Scientist: The target is translation initiation factor IF-1 from Petrotoga mobilis: MAKKDVVVMQGYIIEALPNANFKVKLDNGHEILAHISGRMRKNFIKILPGDRVTVEVSVYDLNKGRIVKREKVNKD

The starting antibody Fv, with heavy (HC) and light (LC) chains each numbered sequentially, is: VH: EVQLVQSGAEVKKPGASVKVSCKASGYTLTDYAMHWVRQAPGQGLEWIGGILPLFDYTIYRRKFQGRVTMTADTSTSTVYMELSSLRSEDTAVYYCARLHPDGKMYWGQGTLVTVSS VL: DVQVTQSPSSLSASVGDRVTITCRSSQSIESFLGYLYFSWYLHKPGKAPQLLIYEASSRASGVPDRFSGSGSGTDFTLTISSLQPEDFATYYCMQLGSGQATFGQGTKVEIK

Predicted starting complex, target first:
Amino acid sequence: MAKKDVVVMQGYIIEALPNANFKVKLDNGHEILAHISGRMRKNFIKILPGDRVTVEVSVYDLNKGRIVKREKVNKD
Amino acid sequence: EVQLVQSGAEVKKPGASVKVSCKASGYTLTDYAMHWVRQAPGQGLEWIGGILPLFDYTIYRRKFQGRVTMTADTSTSTVYMELSSLRSEDTAVYYCARLHPDGKMYWGQGTLVTVSS
Amino acid sequence: DVQVTQSPSSLSASVGDRVTITCRSSQSIESFLGYLYFSWYLHKPGKAPQLLIYEASSRASGVPDRFSGSGSGTDFTLTISSLQPEDFATYYCMQLGSGQATFGQGTKVEIK
Repeated sequence: MAKKDVVVMQGYIIEALPNANFKVKLDNGHEILAHISGRMRKNFIKILPGDRVTVEVSVYDLNKGRIVKREKVNKD
Repeated sequence: EVQLVQSGAEVKKPGASVKVSCKASGYTLTDYAMHWVRQAPGQGLEWIGGILPLFDYTIYRRKFQGRVTMTADTSTSTVYMELSSLRSEDTAVYYCARLHPDGKMYWGQGTLVTVSS
Repeated sequence: DVQVTQSPSSLSASVGDRVTITCRSSQSIESFLGYLYFSWYLHKPGKAPQLLIYEASSRASGVPDRFSGSGSGTDFTLTISSLQPEDFATYYCMQLGSGQATFGQGTKVEIK
């Protein structure tokens, strides 16, 4: 796990795209293309426009990332 | 056209600090990482560190940790590198460089920093 | 910190020679988000470094096919199949990893 290769950010799903890709608007206003993690795909986690997500953004390509968590609405 | 324009040459004494600026044009500063690289006389290229203005996030080579600070001013599209506690071995040409994932870099013209007593 | 060891540090060669330069990284270079972050550059005094090879083996636009790259993991090679007069320069490998951009020490390729 290469933690120094990414910056962890939160954002919202703008648009679902083919092949489990998504356009995500980060909390700083930046838009990226992100793919869901293999773990989320294996667990059949659905991601919809408007969902709040945690993403790992590449430090080498700031327009690319990986969705690693879908956040719950109104935390318990 | 992408351009990186650096501040002018500097002469410093040992123990002083230097702050080099790098003004970017032809693209949005926050879209790419900006790196700083130096070349001492007769030496190879040495990476110093990088800044991700989008995330206000910096990464420094361990050798420079504690002596280097990189900052960005997105309103002026300018990145700064400050190196403190200068030594004669810090004499070098300092470059800012914008990195793309395919390895393409757009280099500034270089800033000669001379450290002499 | 990631360290990259480049060899040889210099070599003398004639036009037409085959030249091989190697780099070894202190950390395995893995594909991240589909990218292999290893590159080779040509550098002449007074000029910015010129990208030759990216992703270990892909030639950059406008780079002649006498330049080729290979390798994976920790070991990478640049080959110039037939050295030309414009190829006398210093060559660097560069690796992106652990958040860093790490250059090899350089290889100066000199005439004769």

Colleague: All structures and binding changes here come from computer predictions, not lab measurements.

Scientist: Should I expect LC Tyr37 to Trp to leave binding intact, or change it?

Colleague: Change it, much for the worse, by prediction. Tyr37, in CDR-L1, rests against target Tyr60. With Trp the complex cannot be placed reliably, perhaps because the larger ring doesn't fit. The start remains the working design.

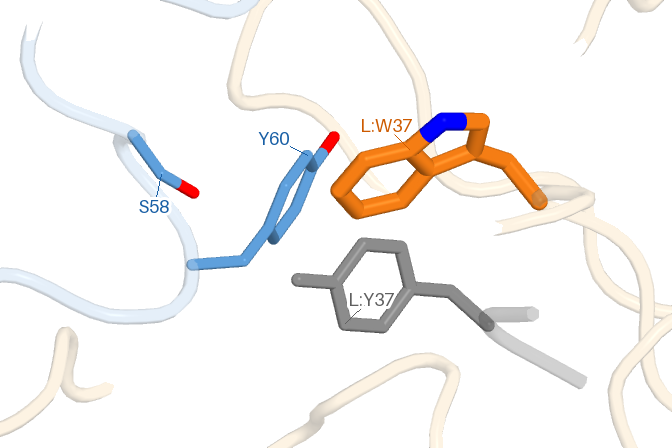
LC Tyr37 to Trp near target Ser58 and Tyr60, with the old side chain gray, the new one orange and target residues blue. The close-ups each come from a single predicted structure, whose polar contacts are dashed; the description keeps to bonds found in a majority of the models.

Scientist: Is LC Gly99 to Phe with LC Gln100 to Val bad news?

Colleague: Yes, predicted binding suffers badly. In CDR-L3, the Gly99 backbone hydrogen-bonds to target Asp5 and Tyr60, while Gln100 only grazes that tyrosine. The variant has no dependable binding arrangement, and neither mutation can be blamed alone.

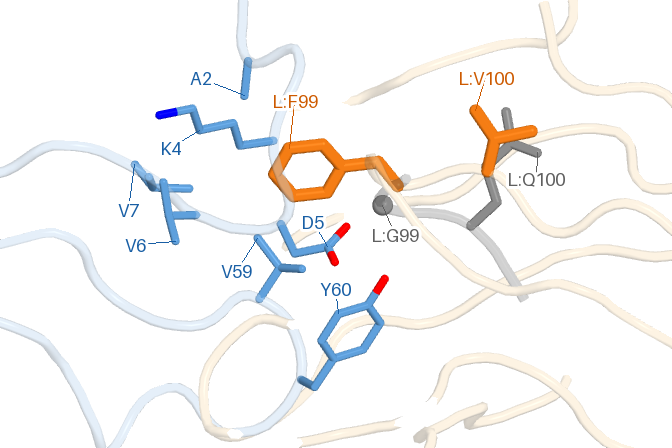
LC Gly99 to Phe and Gln100 to Val near target Asp5 and Tyr60.

Scientist: How does LC Leu33 to Phe with LC Ser98 to Asn stack up against the working design?

Colleague: Ahead in predicted binding, so both carry forward. Leu33 in CDR-L1 touches target Lys64; Phe also reaches target Val6, His35, Ser58, Gly65 and Arg66. LC Asn98 keeps serine's backbone bonds, and LC Tyr35 gains a hydrogen bond to target Asp61. The broad ring plausibly helps by covering more surface, though its effect isn't isolated.

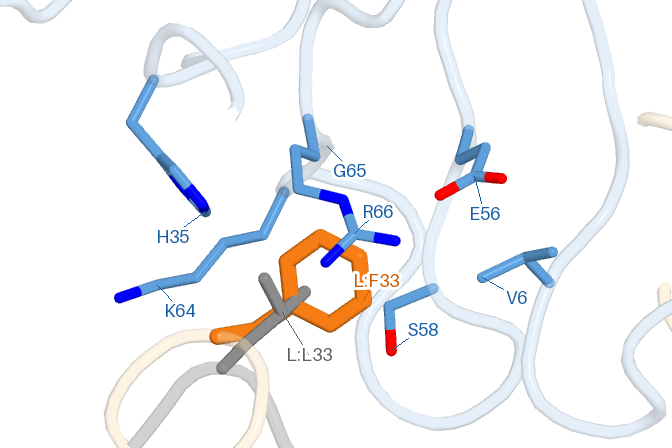
LC Leu33 to Phe near target His35, Ser58, Lys64 and Arg66.

Scientist: Would HC Asp31 to Glu with LC Phe32 to Leu compromise the hold?

Colleague: Unlikely; the predicted hold stays about the same. Either acid at HC 31 only skims target Leu62 and Asn63. LC 32 trades contact with target Arg66 for target Asp5. Neither mutation is kept.

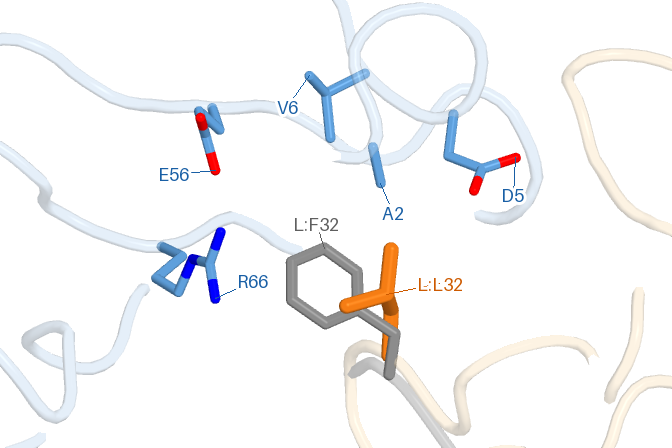
LC Phe32 to Leu near target Asp5 and Arg66.

Scientist: Compare HC Tyr32 to Arg plus LC Gly97 to Thr with the working design: which binds more tightly?

Colleague: The working design, by prediction. HC Tyr32 hardly reaches target Leu62, whereas Arg forms a salt bridge with target Asp61. LC 97 keeps its backbone bond to target Tyr60. However, LC Tyr35 loses its bond to that aspartate and HC Pro101 leaves that tyrosine, which may outweigh the new charge pair.

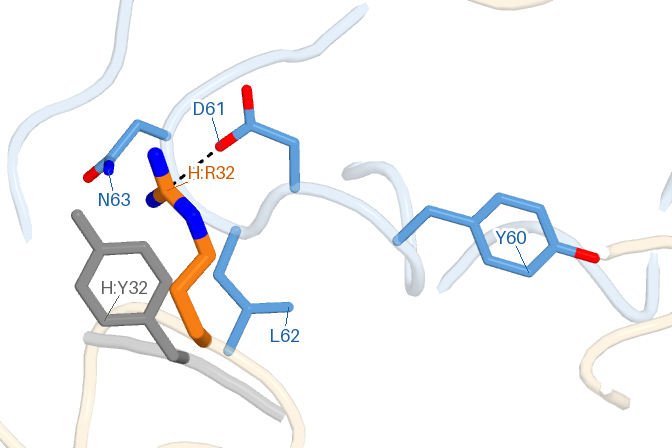
HC Tyr32 to Arg near target Asp61 and Leu62.

Scientist: Should I expect LC Tyr35 to Glu with LC Gly99 to Tyr to change binding?

Colleague: Yes, for the worse, as modelled. Glu35 swaps the hydrogen bond to target Asp61 for a salt bridge with target Lys64. Tyr99 keeps glycine's backbone bonds and adds bonds to the backbone of target Asp5 and Val6. But LC Phe33 loses target Ser58 and Arg66, a possible cost. The pair is dropped.

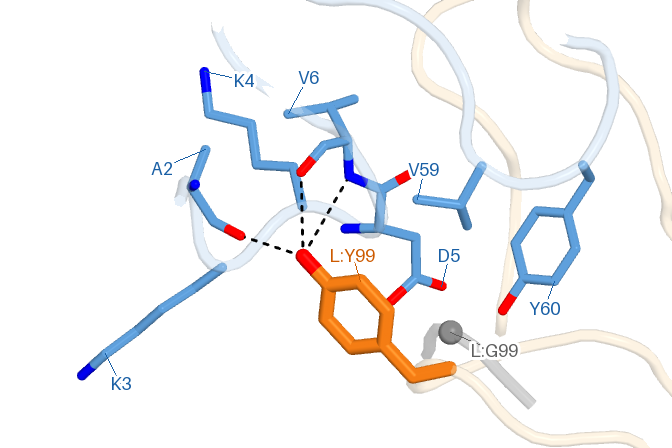
LC Gly99 to Tyr near target Asp5, Val6 and Val59.

Scientist: Is LC Phe33 to Tyr bad news?

Colleague: No, the prediction is neutral. The ring still covers target His35, Ser58, Lys64 and Gly65, exchanging target Val6 and Arg66 for Met1. Either aromatic seems to serve, and Phe stays.

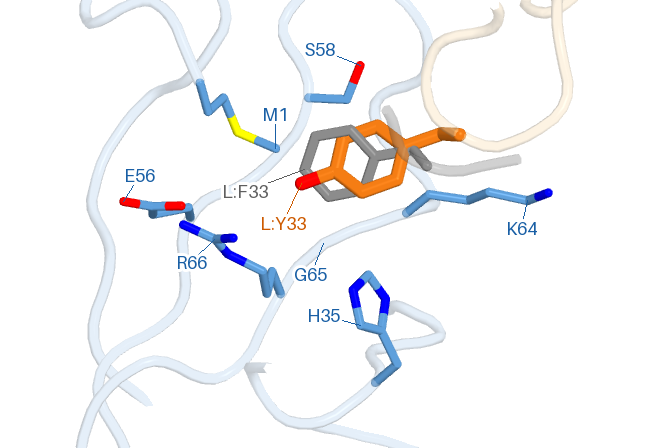
LC Phe33 to Tyr near target Met1, His35 and Lys64.

Scientist: How does LC Tyr35 to His with LC Gln100 to Ala stack up?

Colleague: Roughly level in predicted binding, and it isn't adopted. His35 gives up the bond to target Asp61 and finds no lasting partner, while Ala100, like Gln, just brushes target Tyr60. So that bond appears dispensable here.

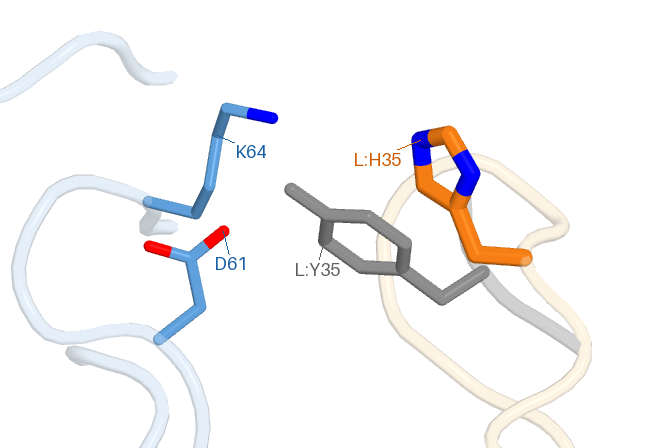
LC Tyr35 to His near target Asp61 and Lys64.

Scientist: Would HC Leu52 to Ile compromise the hold?

Colleague: Unlikely; the hold is predicted to tighten, and Ile joins the working design. Both side chains sit in CDR-H2 against target Val59 and Leu62, so the contacts don't explain the gain. Branching nearer the backbone may fit this hydrophobic patch better.

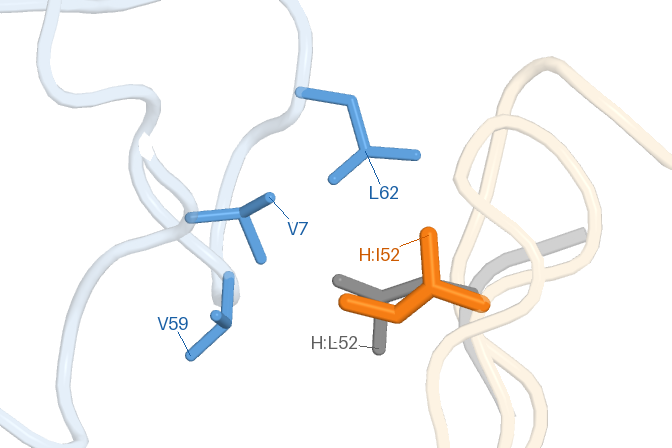
HC Leu52 to Ile near target Val59 and Leu62.

Scientist: Which binds more tightly, HC Phe55 to Tyr or the working design?

Colleague: The working design is expected to. Phe55 nestles among target Val7, Met9, Leu26 and Val57, and Tyr retains only the first two. A hydroxyl is probably costly to bury among these nonpolar side chains.

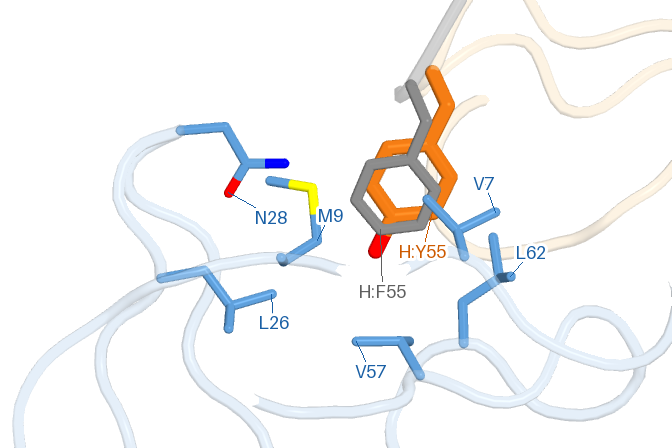
HC Phe55 to Tyr near target Val7, Met9, Leu26 and Val57.

Scientist: Should HC Leu54 to Val with LC Leu96 to Phe leave binding intact?

Colleague: No, predicted binding falls, so both leucines stay. Leu54 lies against target His30 and Leu62, while the shorter Val scarcely reaches the target. LC 96 meets target Tyr60 either way. Lost reach is a plausible cause, but the bulkier Phe could contribute.

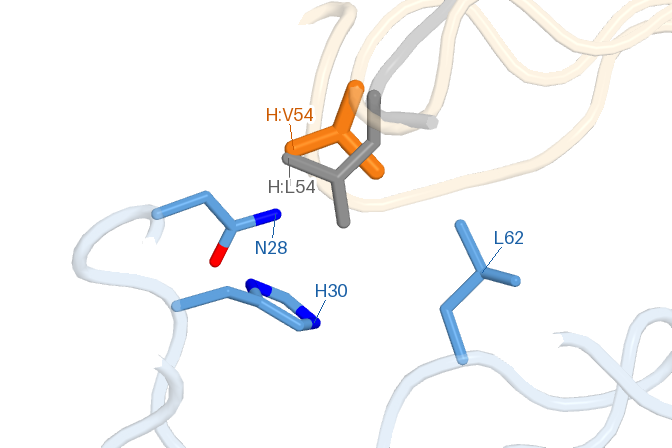
HC Leu54 to Val near target Asn28, His30 and Leu62.

Scientist: Frankly, is HC Pro101 to Gly bad news?

Colleague: Yes, computed binding suffers heavily. This CDR-H3 proline leans on target Tyr60. Gly makes a backbone-to-backbone hydrogen bond there instead, but LC Phe33 and Tyr35 lose their bonds to target Lys64 and Asp61. Proline's ring may both supply packing and steady the loop, and it stays.

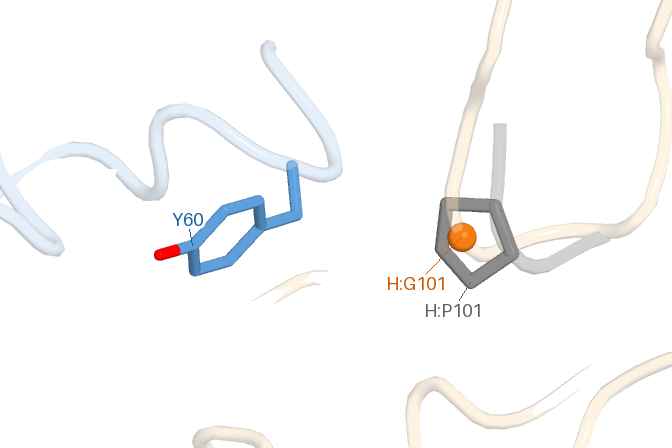
HC Pro101 to Gly near target Tyr60.

Scientist: How does HC Leu54 to Ser with LC Gly99 to Trp stack up?

Colleague: Far behind the working design in predicted binding, with no trustworthy docked structure. Ser removes the hydrophobic bulk that meets target His30 and Leu62, and Trp might crowd the loop beside target Asp5 and Tyr60. Either could be responsible.

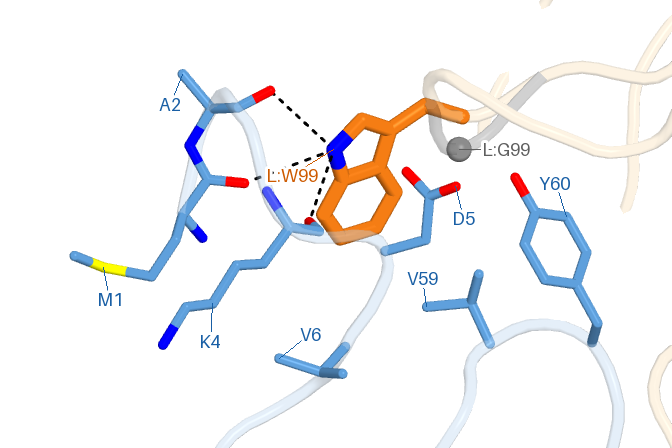
LC Gly99 to Trp near target Asp5 and Tyr60.

Scientist: Would HC Ile52 to Phe compromise the hold?

Colleague: Yes, severely, by prediction. Ile fits against target Val59 and Leu62, but with Phe no convincing complex emerges. The space seems too small for a ring, so Ile stays.

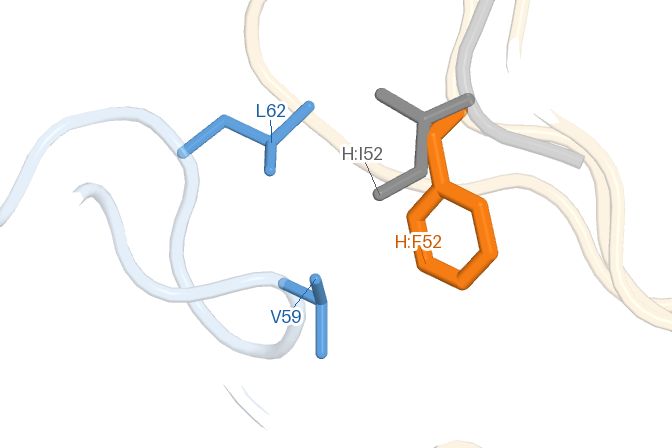
HC Ile52 to Phe near target Val59 and Leu62.

Scientist: Compare HC His100 to Leu plus LC Ser31 to Lys with the working design: which binds more tightly?

Colleague: The variant, as modelled, and it becomes the working design. His100 hydrogen-bonds to target Asp61, whereas Leu only grazes target Tyr60. LC 31 has no stable contact either way. Around them, HC Leu99 now meets target Tyr60, HC Pro101 shifts to target Asp61, and HC Tyr57 bonds to the backbone of target Lys4, while CDR-L3 loses its bonds to target Asp5. The benefit may be indirect, and can't be assigned to either mutation.

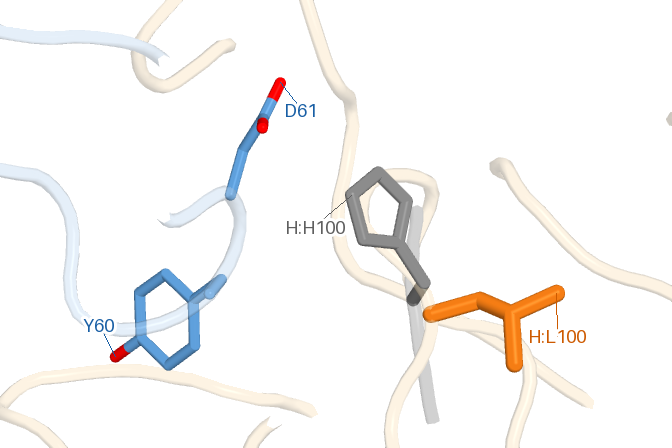
HC His100 to Leu near target Tyr60 and Asp61.

Scientist: Should I expect LC Asn98 to Gly to leave binding intact, or change it?

Colleague: Leave it intact, by prediction. The hydrogen bond to target Tyr60 comes from the backbone and survives, suggesting the side chain matters little. Asn is retained.

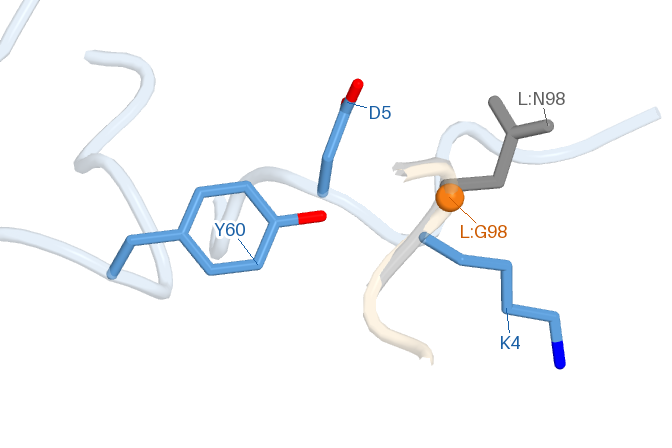
LC Asn98 to Gly near target Asp5 and Tyr60.

Scientist: Is HC Pro101 to Ile with LC Phe33 to Gln bad news?

Colleague: Yes, predicted binding drops sharply, and neither is kept. Ile101 loses proline's close contact with target Asp61. Gln33 merely skims target Ser58, Lys64 and Arg66, where Phe lies snugly and adds a backbone bond. Both losses may count.

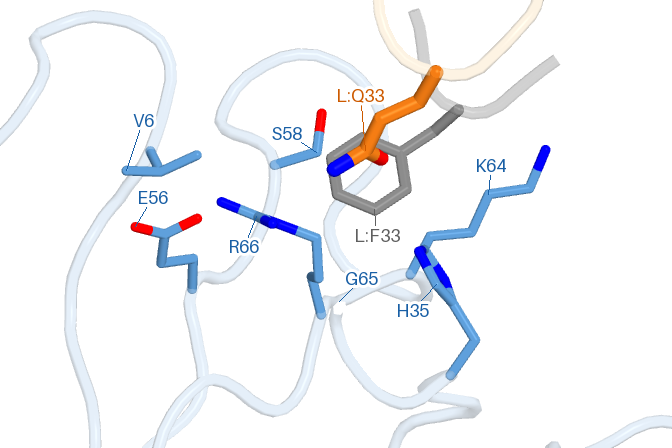
LC Phe33 to Gln near target Ser58, Lys64 and Arg66.

Scientist: How does HC Ile52 to Glu with HC Leu99 to Ile stack up?

Colleague: Far behind the working design in computed binding. Glu52 still meets target Val59 and Leu62, but a charge probably suits that nonpolar patch poorly. Ile99 largely withdraws from target Tyr60, and HC Leu54 loses its backbone bond to target Asn28, so the cause may be shared.

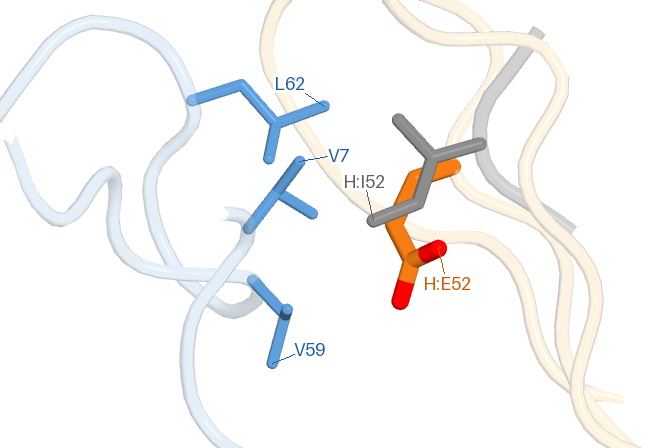
HC Ile52 to Glu near target Val59 and Leu62.

Scientist: Which design is best overall?

Colleague: The one carrying HC Leu52 to Ile and His100 to Leu, with LC Ser31 to Lys, Leu33 to Phe and Ser98 to Asn. It is predicted to bind far better than the start: VH: EVQLVQSGAEVKKPGASVKVSCKASGYTLTDYAMHWVRQAPGQGLEWIGGIIPLFDYTIYRRKFQGRVTMTADTSTSTVYMELSSLRSEDTAVYYCARLLPDGKMYWGQGTLVTVSS VL: DVQVTQSPSSLSASVGDRVTITCRSSQSIEKFFGYLYFSWYLHKPGKAPQLLIYEASSRASGVPDRFSGSGSGTDFTLTISSLQPEDFATYYCMQLGNGQATFGQGTKVEIK

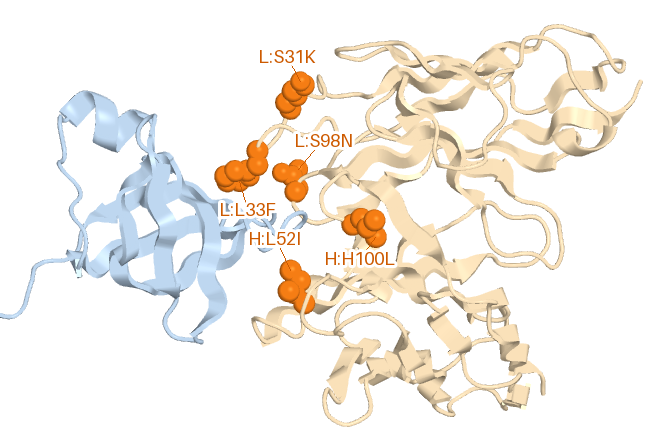
The final complex, with the target pale blue, the binder pale orange and side chains that differ from the start as orange spheres.

Scientist: What does this target want from a binder?

Colleague: The predictions favor closely fitted nonpolar side chains in CDR-H2: Ile at HC 52 against target Val59 and Leu62, Phe at HC 55 among target Val7, Met9, Leu26 and Val57, and probably Leu at HC 54. They also favor an aromatic at LC 33, spanning target His35 and Lys64, and Pro at HC 101. Target Tyr60 is best surrounded, with LC Tyr37, LC Leu96 and HC Leu99 against it and backbone bonds from LC 97 to 99.

They disfavor Phe and probably charge at HC 52, a hydroxyl at HC 55, and Trp at LC 37. Gly looks safest at LC 99, although aromatics there appear only alongside other mutations. Preserving snug packing seems a better bet than adding salt bridges at its expense.